# Substitutions in a nanobody against a lytic transglycosylase domain-containing protein

The target was a lytic transglycosylase domain-containing protein from Acidithiobacillaceae.

Target sequence: MIPLPVCETAAAIYYHEPVIILRAIAKVEGGWRGARVQDANGTADHGLMQINSVWRPVLHREGWRMHSVQWHDCASTFVGAWILRQELNQAHNFWLGVAWYQSRNPVYGVPFAHKVYRAAQEITDGSKR

Starting nanobody, numbered sequentially: QVQLQESGGGLVQPGGSLTLSCAASGYTFSSYIMGWFRQAPGKENEGVAAISTDGSRTTYADSVKGRFTISRDNAKDTVYLRMNSLKPEDTAIYYCASLRYRHGRGQITYYWGQGTQVTVSS

Structure prediction before any mutation:
């Protein structure tokens, strides 16, 4: 089993993302190894990074199975970081890209980005002790 | 056989400096992200620093920014951690790690070293 900090650090390097943001997204999503959390629209969120089932066809094309994303933190971390990179690239604004990780609908995405911002600050303040 | 061998640890006074080295063999070093991680007694593993395959990108834990520098030499299959202004809270076993992610294949390959002890004490 690859330690989560190794996965987070590697994914951050691969996708040119702040490692603290990947950690903050995981914290706000509240996922865990093996998680499958049903959403109101008939989809489900999987694993540590809460990867939505709408991504299944794309992930399969990229060589991933949703089972791996659900049960392996490193797979979840790399897929989550890849999704974030797609959203950051399309948004052309960092915090809008973070919002779009959750939803393109600002009713859901904007509060998510605020939570990620606060979580990143909490993790940073805790690590300085 | 893949090997990662850390060296350069030891006892140093607060404010002192050390440089850790990690010599890699048995695989294609230049294809892997390299990182340094540490574990102090009673604490979880903490990521300290990492460097991209070609050295163009680095990242650091907030607790070490401005004091530690990661570098790599792909011709010598070696990654380094230069540690300045050392503090007692830097006391830990330091490990190097090697990771390659192949996105189109959903494949992650990972290697750890044995670790080297760094002790910062007066």
């Amino acid at each position: 089993m690859i330690p989560l900090p190794v996965c987070e650090t590697a994914a951050a390097i691969y996708y040119h993302e702040p490692v603290i943001i990947l950690r903050a997204i995981a914290k706000v999503e509240g996922g865990w190894r093996g998680a499958r959390v049903q959403d109101a629209n008939g989809t489900a969120d999987h694993g540590l990074m809460q990867i939505n089932s709408v991504w299944r066809p794309v992930l399969h094309r990229e060589g991933w199975r949703m089972h791996s994303v659900q049960w392996h933190d490193c797979a979840s971390t790399f897929v989550g970081a890849w999704i974030l990179r797609q959203e950051l690239n399309q948004a052309h604004n960092f915090w809008l890209g973070v919002a779009w990780y959750q939803s393109r609908n600002p009713v859901y995405g904007v509060p998510f980005a605020h939570k990620v911002y606060r979580a990143a600050q909490e993790i940073t303040d805790g690590s300085k002790r | 056989q893949v090997q990662l061998q850390e060296s350069g640890g030891g006892l140093v006074q607060p404010g002192g400096s050390l440089t850790l080295s990690c010599a890699a063999s048995g695989y294609t070093f230049s294809s892997y992200i390299m990182g340094w991680f540490r574990q102090a007694p009673g604490k979880e593993n903490e990521g300290v620093a990492a460097i991209s395959t070609d050295g163009s990108r680095t990242t650091y834990a907030d607790s070490v920014k401005g004091r530690f520098t990661i570098s790599r030499d792909n011709a010598k299959d070696t990654v380094y951690l230069r540690m300045n202004s050392l503090k007692p809270e830097d006391t830990a076993i330091y490990y190097c790690a090697s990771l390659r992610y192949r996105h189109g294949r959903g494949q992650i390959t990972y290697y750890w070293g044995q670790g080297t002890q760094v002790t910062v004490s007066s």

All structures and outcomes were computed, and none was confirmed by experiment.

## R105Q and G106S

In the binder's CDR3, Arg105 and Gly106 grazed target Glu62 and Gly63, with Gly106 also reaching Trp64. This mutant was expected to bind more weakly than the starting design, which remained the running best. Both new residues brushed only target Trp64, and binder Tyr101 switched its hydrogen bond from target Trp64 to Tyr15, suggesting a shifted loop.

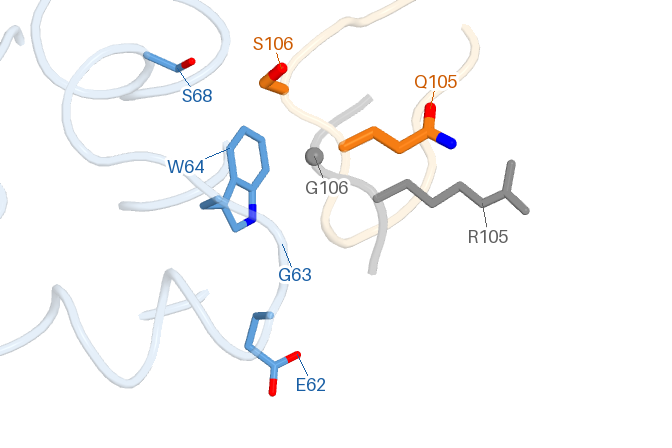
R105Q and G106S, with old side chains in gray, new ones in orange, and target Glu62, Gly63, Trp64 and Ser68 in blue. In every panel, a dashed line is a polar contact in that particular model; only those that persist from model to model count as bonds in the text.

## T59N and Y110F

Binder Thr59 (CDR2) lay against target Ile13, and Tyr110 (CDR3) against target Ile2, Pro3 and Val6. The predicted interaction benefited, and both substitutions were kept. Each preserved its packing, and Asn59 added a hydrogen bond to the target's Thr9 backbone. That bond, or phenylalanine's better match to a nonpolar patch, may explain the gain.

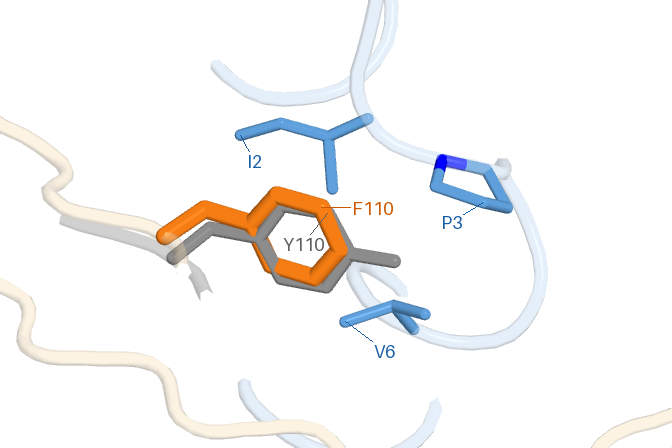
Y110F with target Ile2, Pro3 and Val6.

## Y101R and I108Y

In CDR3, Tyr101 contacted target Tyr14, Trp64 and Phe78, while Ile108 met target Trp64, Cys74 and Phe78. Swapped into the running best, the pair severely impaired predicted binding and was dropped. The mutant could not be placed reliably. A charge among aromatic rings or crowding by the new tyrosine were possible causes.

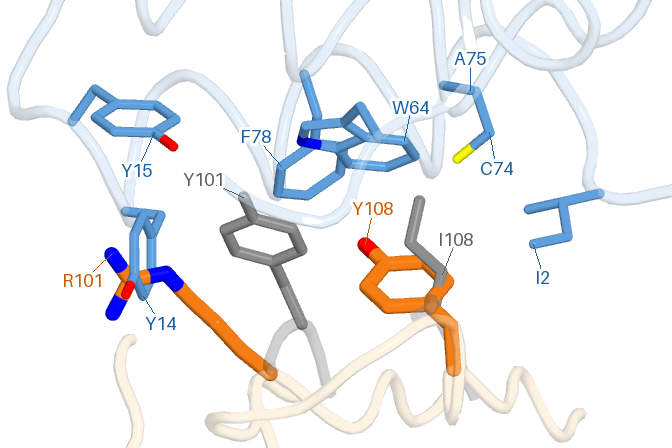
Y101R and I108Y laid onto the earlier design's pose, with target Tyr14, Trp64, Cys74 and Phe78.

## Y101R and G106Y

Binder Tyr101 was again removed from the target's aromatic cluster, now along with Gly106, which skimmed target Glu62, Gly63 and Trp64. Binding was expected to be far weaker than the running best's, and neither substitution was kept. No dependable pose emerged. Arg101, shared with the preceding mutant, was the likeliest cause, although both mutants also introduced a bulky tyrosine.

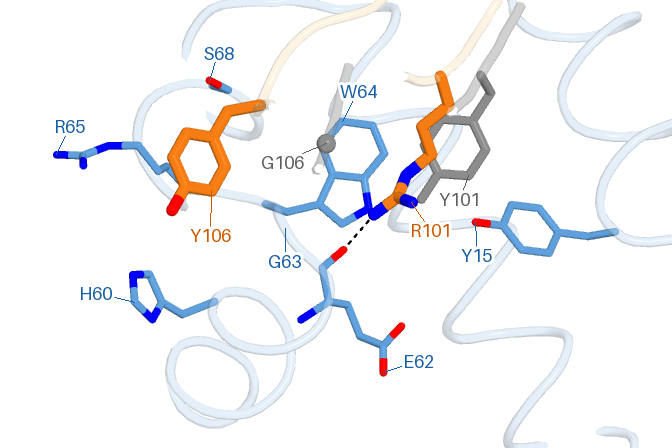
Y101R and G106Y with target Tyr15, Glu62, Gly63 and Trp64.

## S31N and I33V

In CDR1, Ser31 had no persistent contact, and Ile33 rested on target Ala10 and Ile13. The modelled interaction improved, making this the running best. Val33 extended that packing to target Tyr14, which Asn31 also grazed. Binder Tyr101 gained a backbone hydrogen bond to target Tyr14, and binder His103 a hydrogen bond to target Tyr15. The smaller valine may have let the loops settle closer.

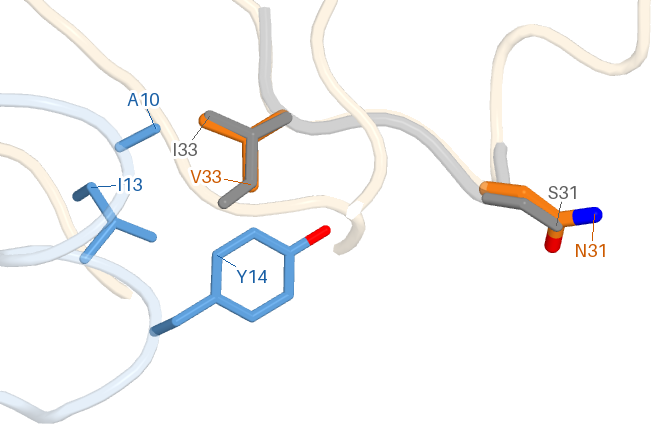
S31N and I33V with target Ala10, Ile13 and Tyr14.

## R105Q and Q107K

Binder Arg105 lightly touched target Glu62 and Gly63, while Gln107 had no steady partner. Introduced into the running best, the pair left predicted binding essentially unaltered and was not kept. Gln105 made the same glancing contacts and Lys107 stayed free, so these side chains probably contributed little.

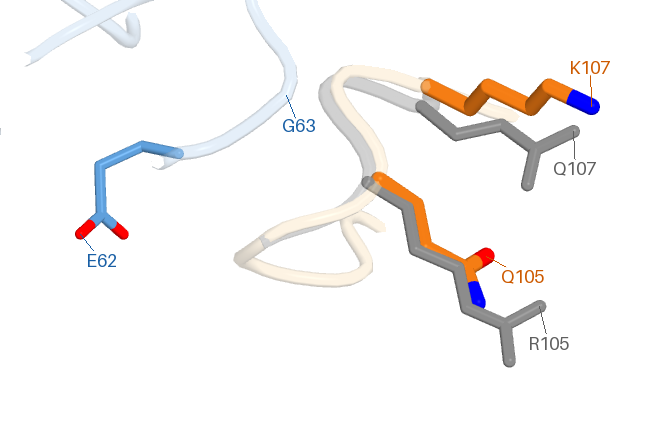
R105Q and Q107K with target Glu62 and Gly63.

## Y101L and Q107K

Binder Tyr101 sat among target Tyr14, Tyr15, Trp64 and Phe78 and hydrogen-bonded to Tyr15, whereas binder Gln107 was unengaged. Binding was expected to be on par with that of the running best, which was retained. Leu101 lost target Tyr15 but kept the other rings and the backbone bond to Tyr14. Hydrophobic bulk thus seemed more important here than the hydroxyl.

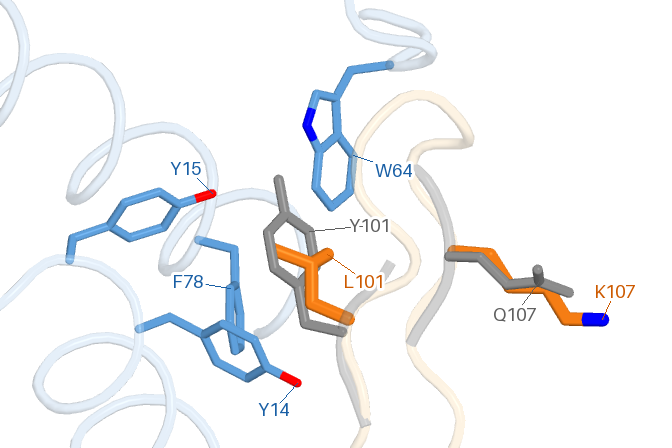
Y101L and Q107K with target Tyr14, Tyr15, Trp64 and Phe78.

## G104I and G106A

Both CDR3 glycines skimmed target Glu62 and Gly63, and Gly106 also brushed Trp64. The predicted interaction benefited, and both substitutions were carried forward. Ile104 packed against target Glu62 and Ala106 against target Trp64, while binder His103 gained hydrogen bonds to Trp64. Replacing the glycines plausibly added nonpolar surface and stiffened the loop.

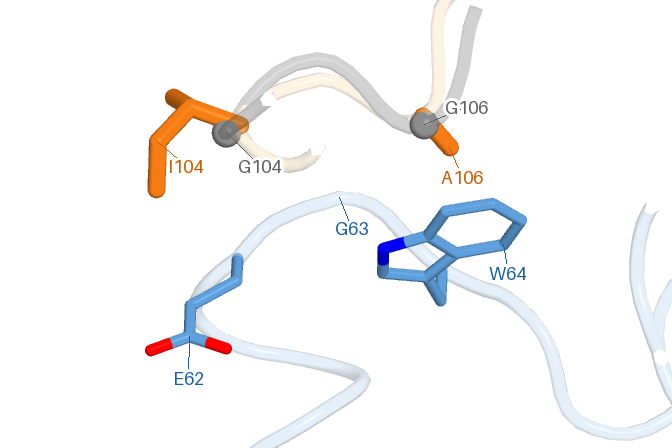
G104I and G106A with target Glu62, Gly63 and Trp64.

## R57K and F110I

Binder Arg57 (CDR2) hydrogen-bonded to target His16 and the Ile13 backbone, and Phe110 covered target Ile2, Pro3 and Val6. Placed in the running best, the substitutions sharply impaired predicted binding and were discarded. No reliable pose was available to show why. Lysine lacks arginine's branched hydrogen-bonding group and isoleucine lacks a flat ring, so either could have contributed.

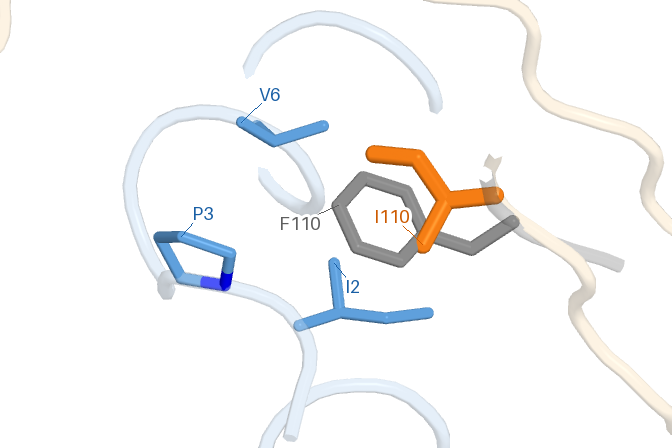
F110I with target Ile2, Pro3 and Val6.

## V33F and R105N

Binder Val33 fitted against target Ala10, Ile13 and Tyr14, and Arg105 now shared a backbone-to-backbone hydrogen bond with target Glu62. Binding was expected to be far weaker, so the running best stood. Phe33 traded target Tyr14 for Thr9, and binder Asn59 and Asn105 lacked the earlier bonds to the target backbone. The large ring may have displaced the nanobody along the helix.

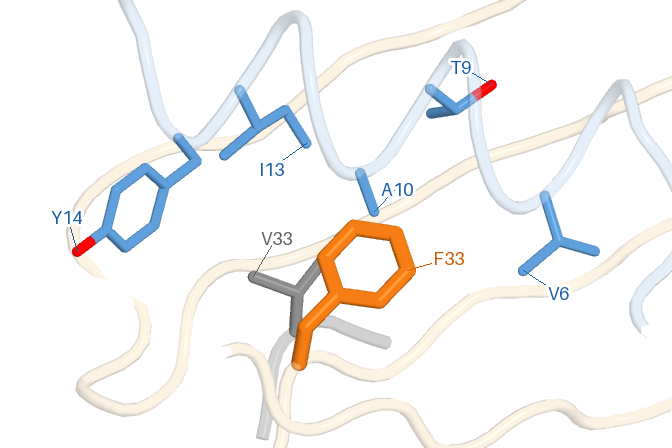
V33F with target Thr9, Ala10, Ile13 and Tyr14.

## R105L and A106G

Binder Arg105 held target Glu62 through its backbone, and Ala106 leaned on target Trp64. The modelled interaction suffered, and the mutant was set aside. Leu105 and Gly106 made only glancing contacts, consistent with a looser loop once the alanine methyl was gone.

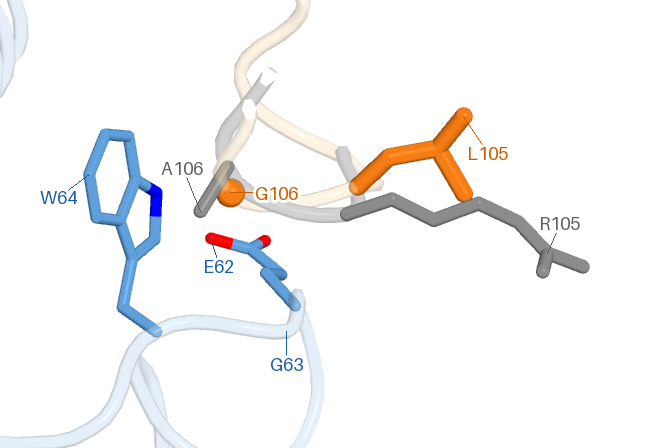
R105L and A106G with target Glu62, Gly63 and Trp64.

## L99Y and F110M

In CDR3, Leu99 contacted target Ala10 and Phe78, and Phe110 lay over target Ile2, Pro3 and Val6. Swapped into the running best, the pair greatly reduced predicted binding and was rejected. The complex could not be modelled confidently. Tyrosine may have been too large for its site, or methionine a poor replacement for a rigid ring.

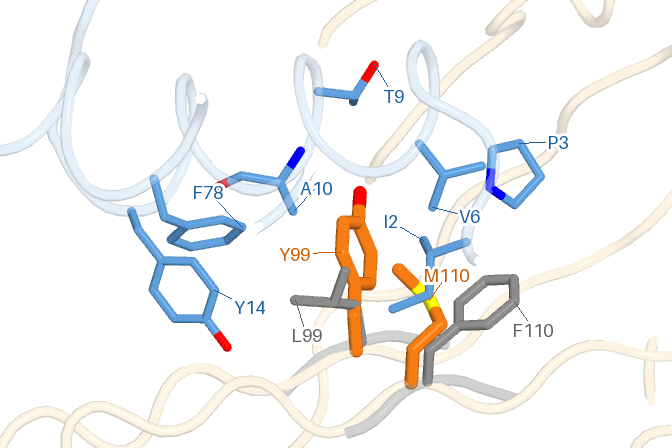
L99Y and F110M with target Ile2, Pro3, Val6, Ala10 and Phe78.

## A106G and F110Y

These reversions replaced binder Ala106, on target Trp64, and binder Phe110, on target Ile2, Pro3 and Val6. Expected binding fell far below the running best's, and neither was kept. Gly106 merely grazed the target, and Tyr110 reached only target Ile2. The loss exceeded that of the earlier mutant containing A106G, suggesting that a hydroxyl suited this nonpolar patch poorly.

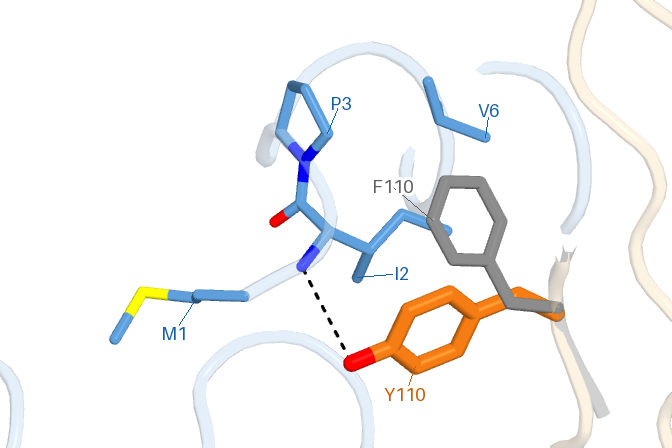
F110Y with target Met1, Ile2, Pro3 and Val6.

## A50L and S52W

In CDR2, Ala50 sat against target Thr9 and Ile13, and Ser52 just reached Ile13. The predicted interaction suffered heavily, leaving the running best unchanged. No trustworthy pose was found, perhaps because there was too little room for larger side chains beside the target helix.

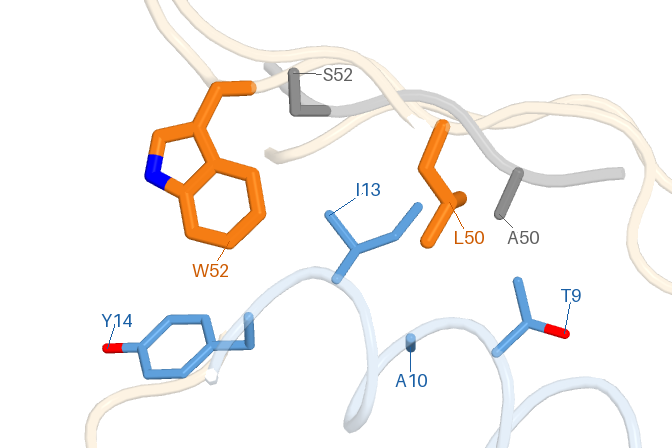
A50L and S52W with target Thr9, Ala10, Ile13 and Tyr14.

## A50H and N59E

Binder Ala50 touched target Thr9 and Ile13, while Asn59 bonded to the target's Thr9 backbone and contacted Ile13 and Val19. Introduced into the running best, the pair severely impaired modelled binding and was dropped. His50 retained only target Thr9, and Glu59 lost the hydrogen bond and target Val19. Histidine may have crowded the site, and a charged glutamate cannot replace asparagine as a hydrogen-bond donor.

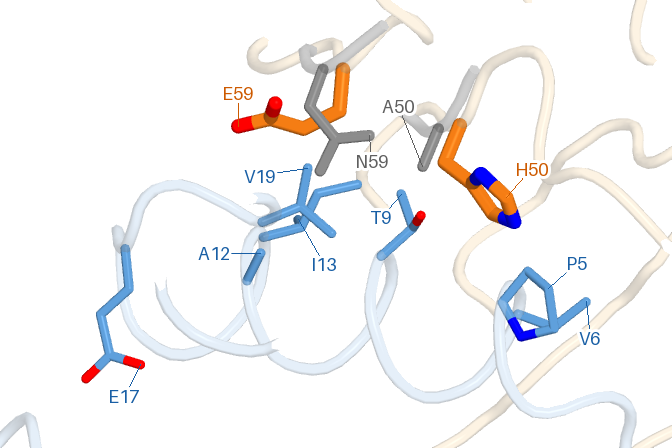
A50H and N59E with target Thr9, Ile13, Glu17 and Val19.

## S52T and R57K

Binder Ser52 grazed target Ile13, and Arg57 hydrogen-bonded to target Ile13 and His16. This mutant was expected to bind far more weakly than the running best and was not kept. Thr52 packed against target Ile13, but Lys57 made neither hydrogen bond. Together with the earlier R57K mutant, this pointed to a need for arginine's guanidinium group, although R57K was never tested alone.

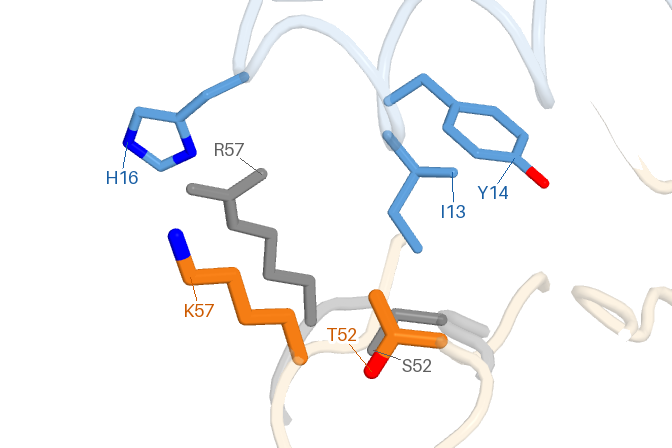
S52T and R57K with target Ile13, Tyr14 and His16.

## L99I and F110H

Binder Leu99 rested on target Ala10 and Phe78, and Phe110 on target Ile2, Pro3 and Val6. The computed interaction suffered greatly, and the mutant was discarded. Ile99 kept both partners, whereas His110 held only target Ile2, making the smaller, more polar ring the likelier cause.

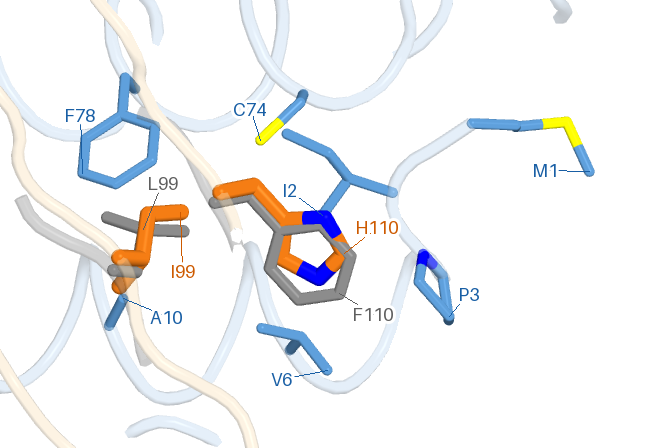
L99I and F110H with target Ile2, Pro3, Val6, Ala10 and Phe78.

## S31N, I33V, T59N, G104I, G106A and Y110F combined

The overall best design carried these substitutions and was predicted to bind far better than the starting nanobody, with a confidently modelled interface.

Final sequence: QVQLQESGGGLVQPGGSLTLSCAASGYTFSNYVMGWFRQAPGKENEGVAAISTDGSRTNYADSVKGRFTISRDNAKDTVYLRMNSLKPEDTAIYYCASLRYRHIRAQITFYWGQGTQVTVSS

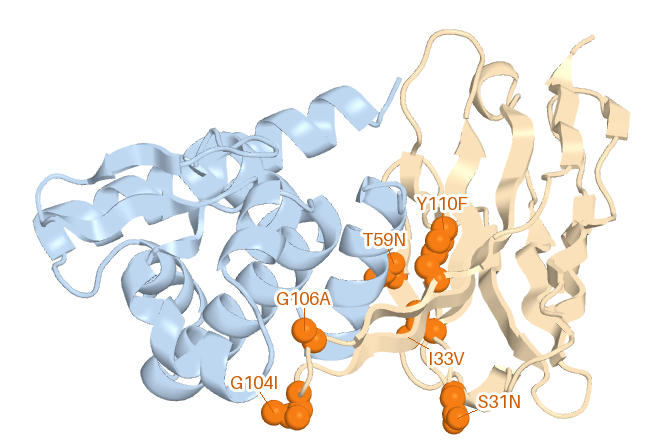
The final complex, with the target in pale blue, the binder in pale orange and side chains that differ from the start as orange spheres.

Because substitutions came in pairs, preferences at single positions remained inferences. Along the target helix bearing Thr9, Ala10, Ile13 and Tyr14, the predictions favored small binder residues, Val33 and Ala50, accompanied by Arg57 and Asn59 to hydrogen-bond with the target backbone.

In CDR3, they favored nonpolar packing: Phe110 on target Ile2, Pro3 and Val6, Leu99 and Ile108 around target Phe78, and tyrosine or leucine at binder position 101 in the aromatic cluster. Binder Ile104 and Ala106 were preferred over glycines and joined His103 against target Glu62 and Trp64. The side chains at binder positions 105 and 107 appeared to matter less.

The predictions argued against bulky residues at binder positions 33 and 50, lysine at 57, glutamate at 59, arginine at 101, a return to glycine at 106, and every tested replacement of Phe110.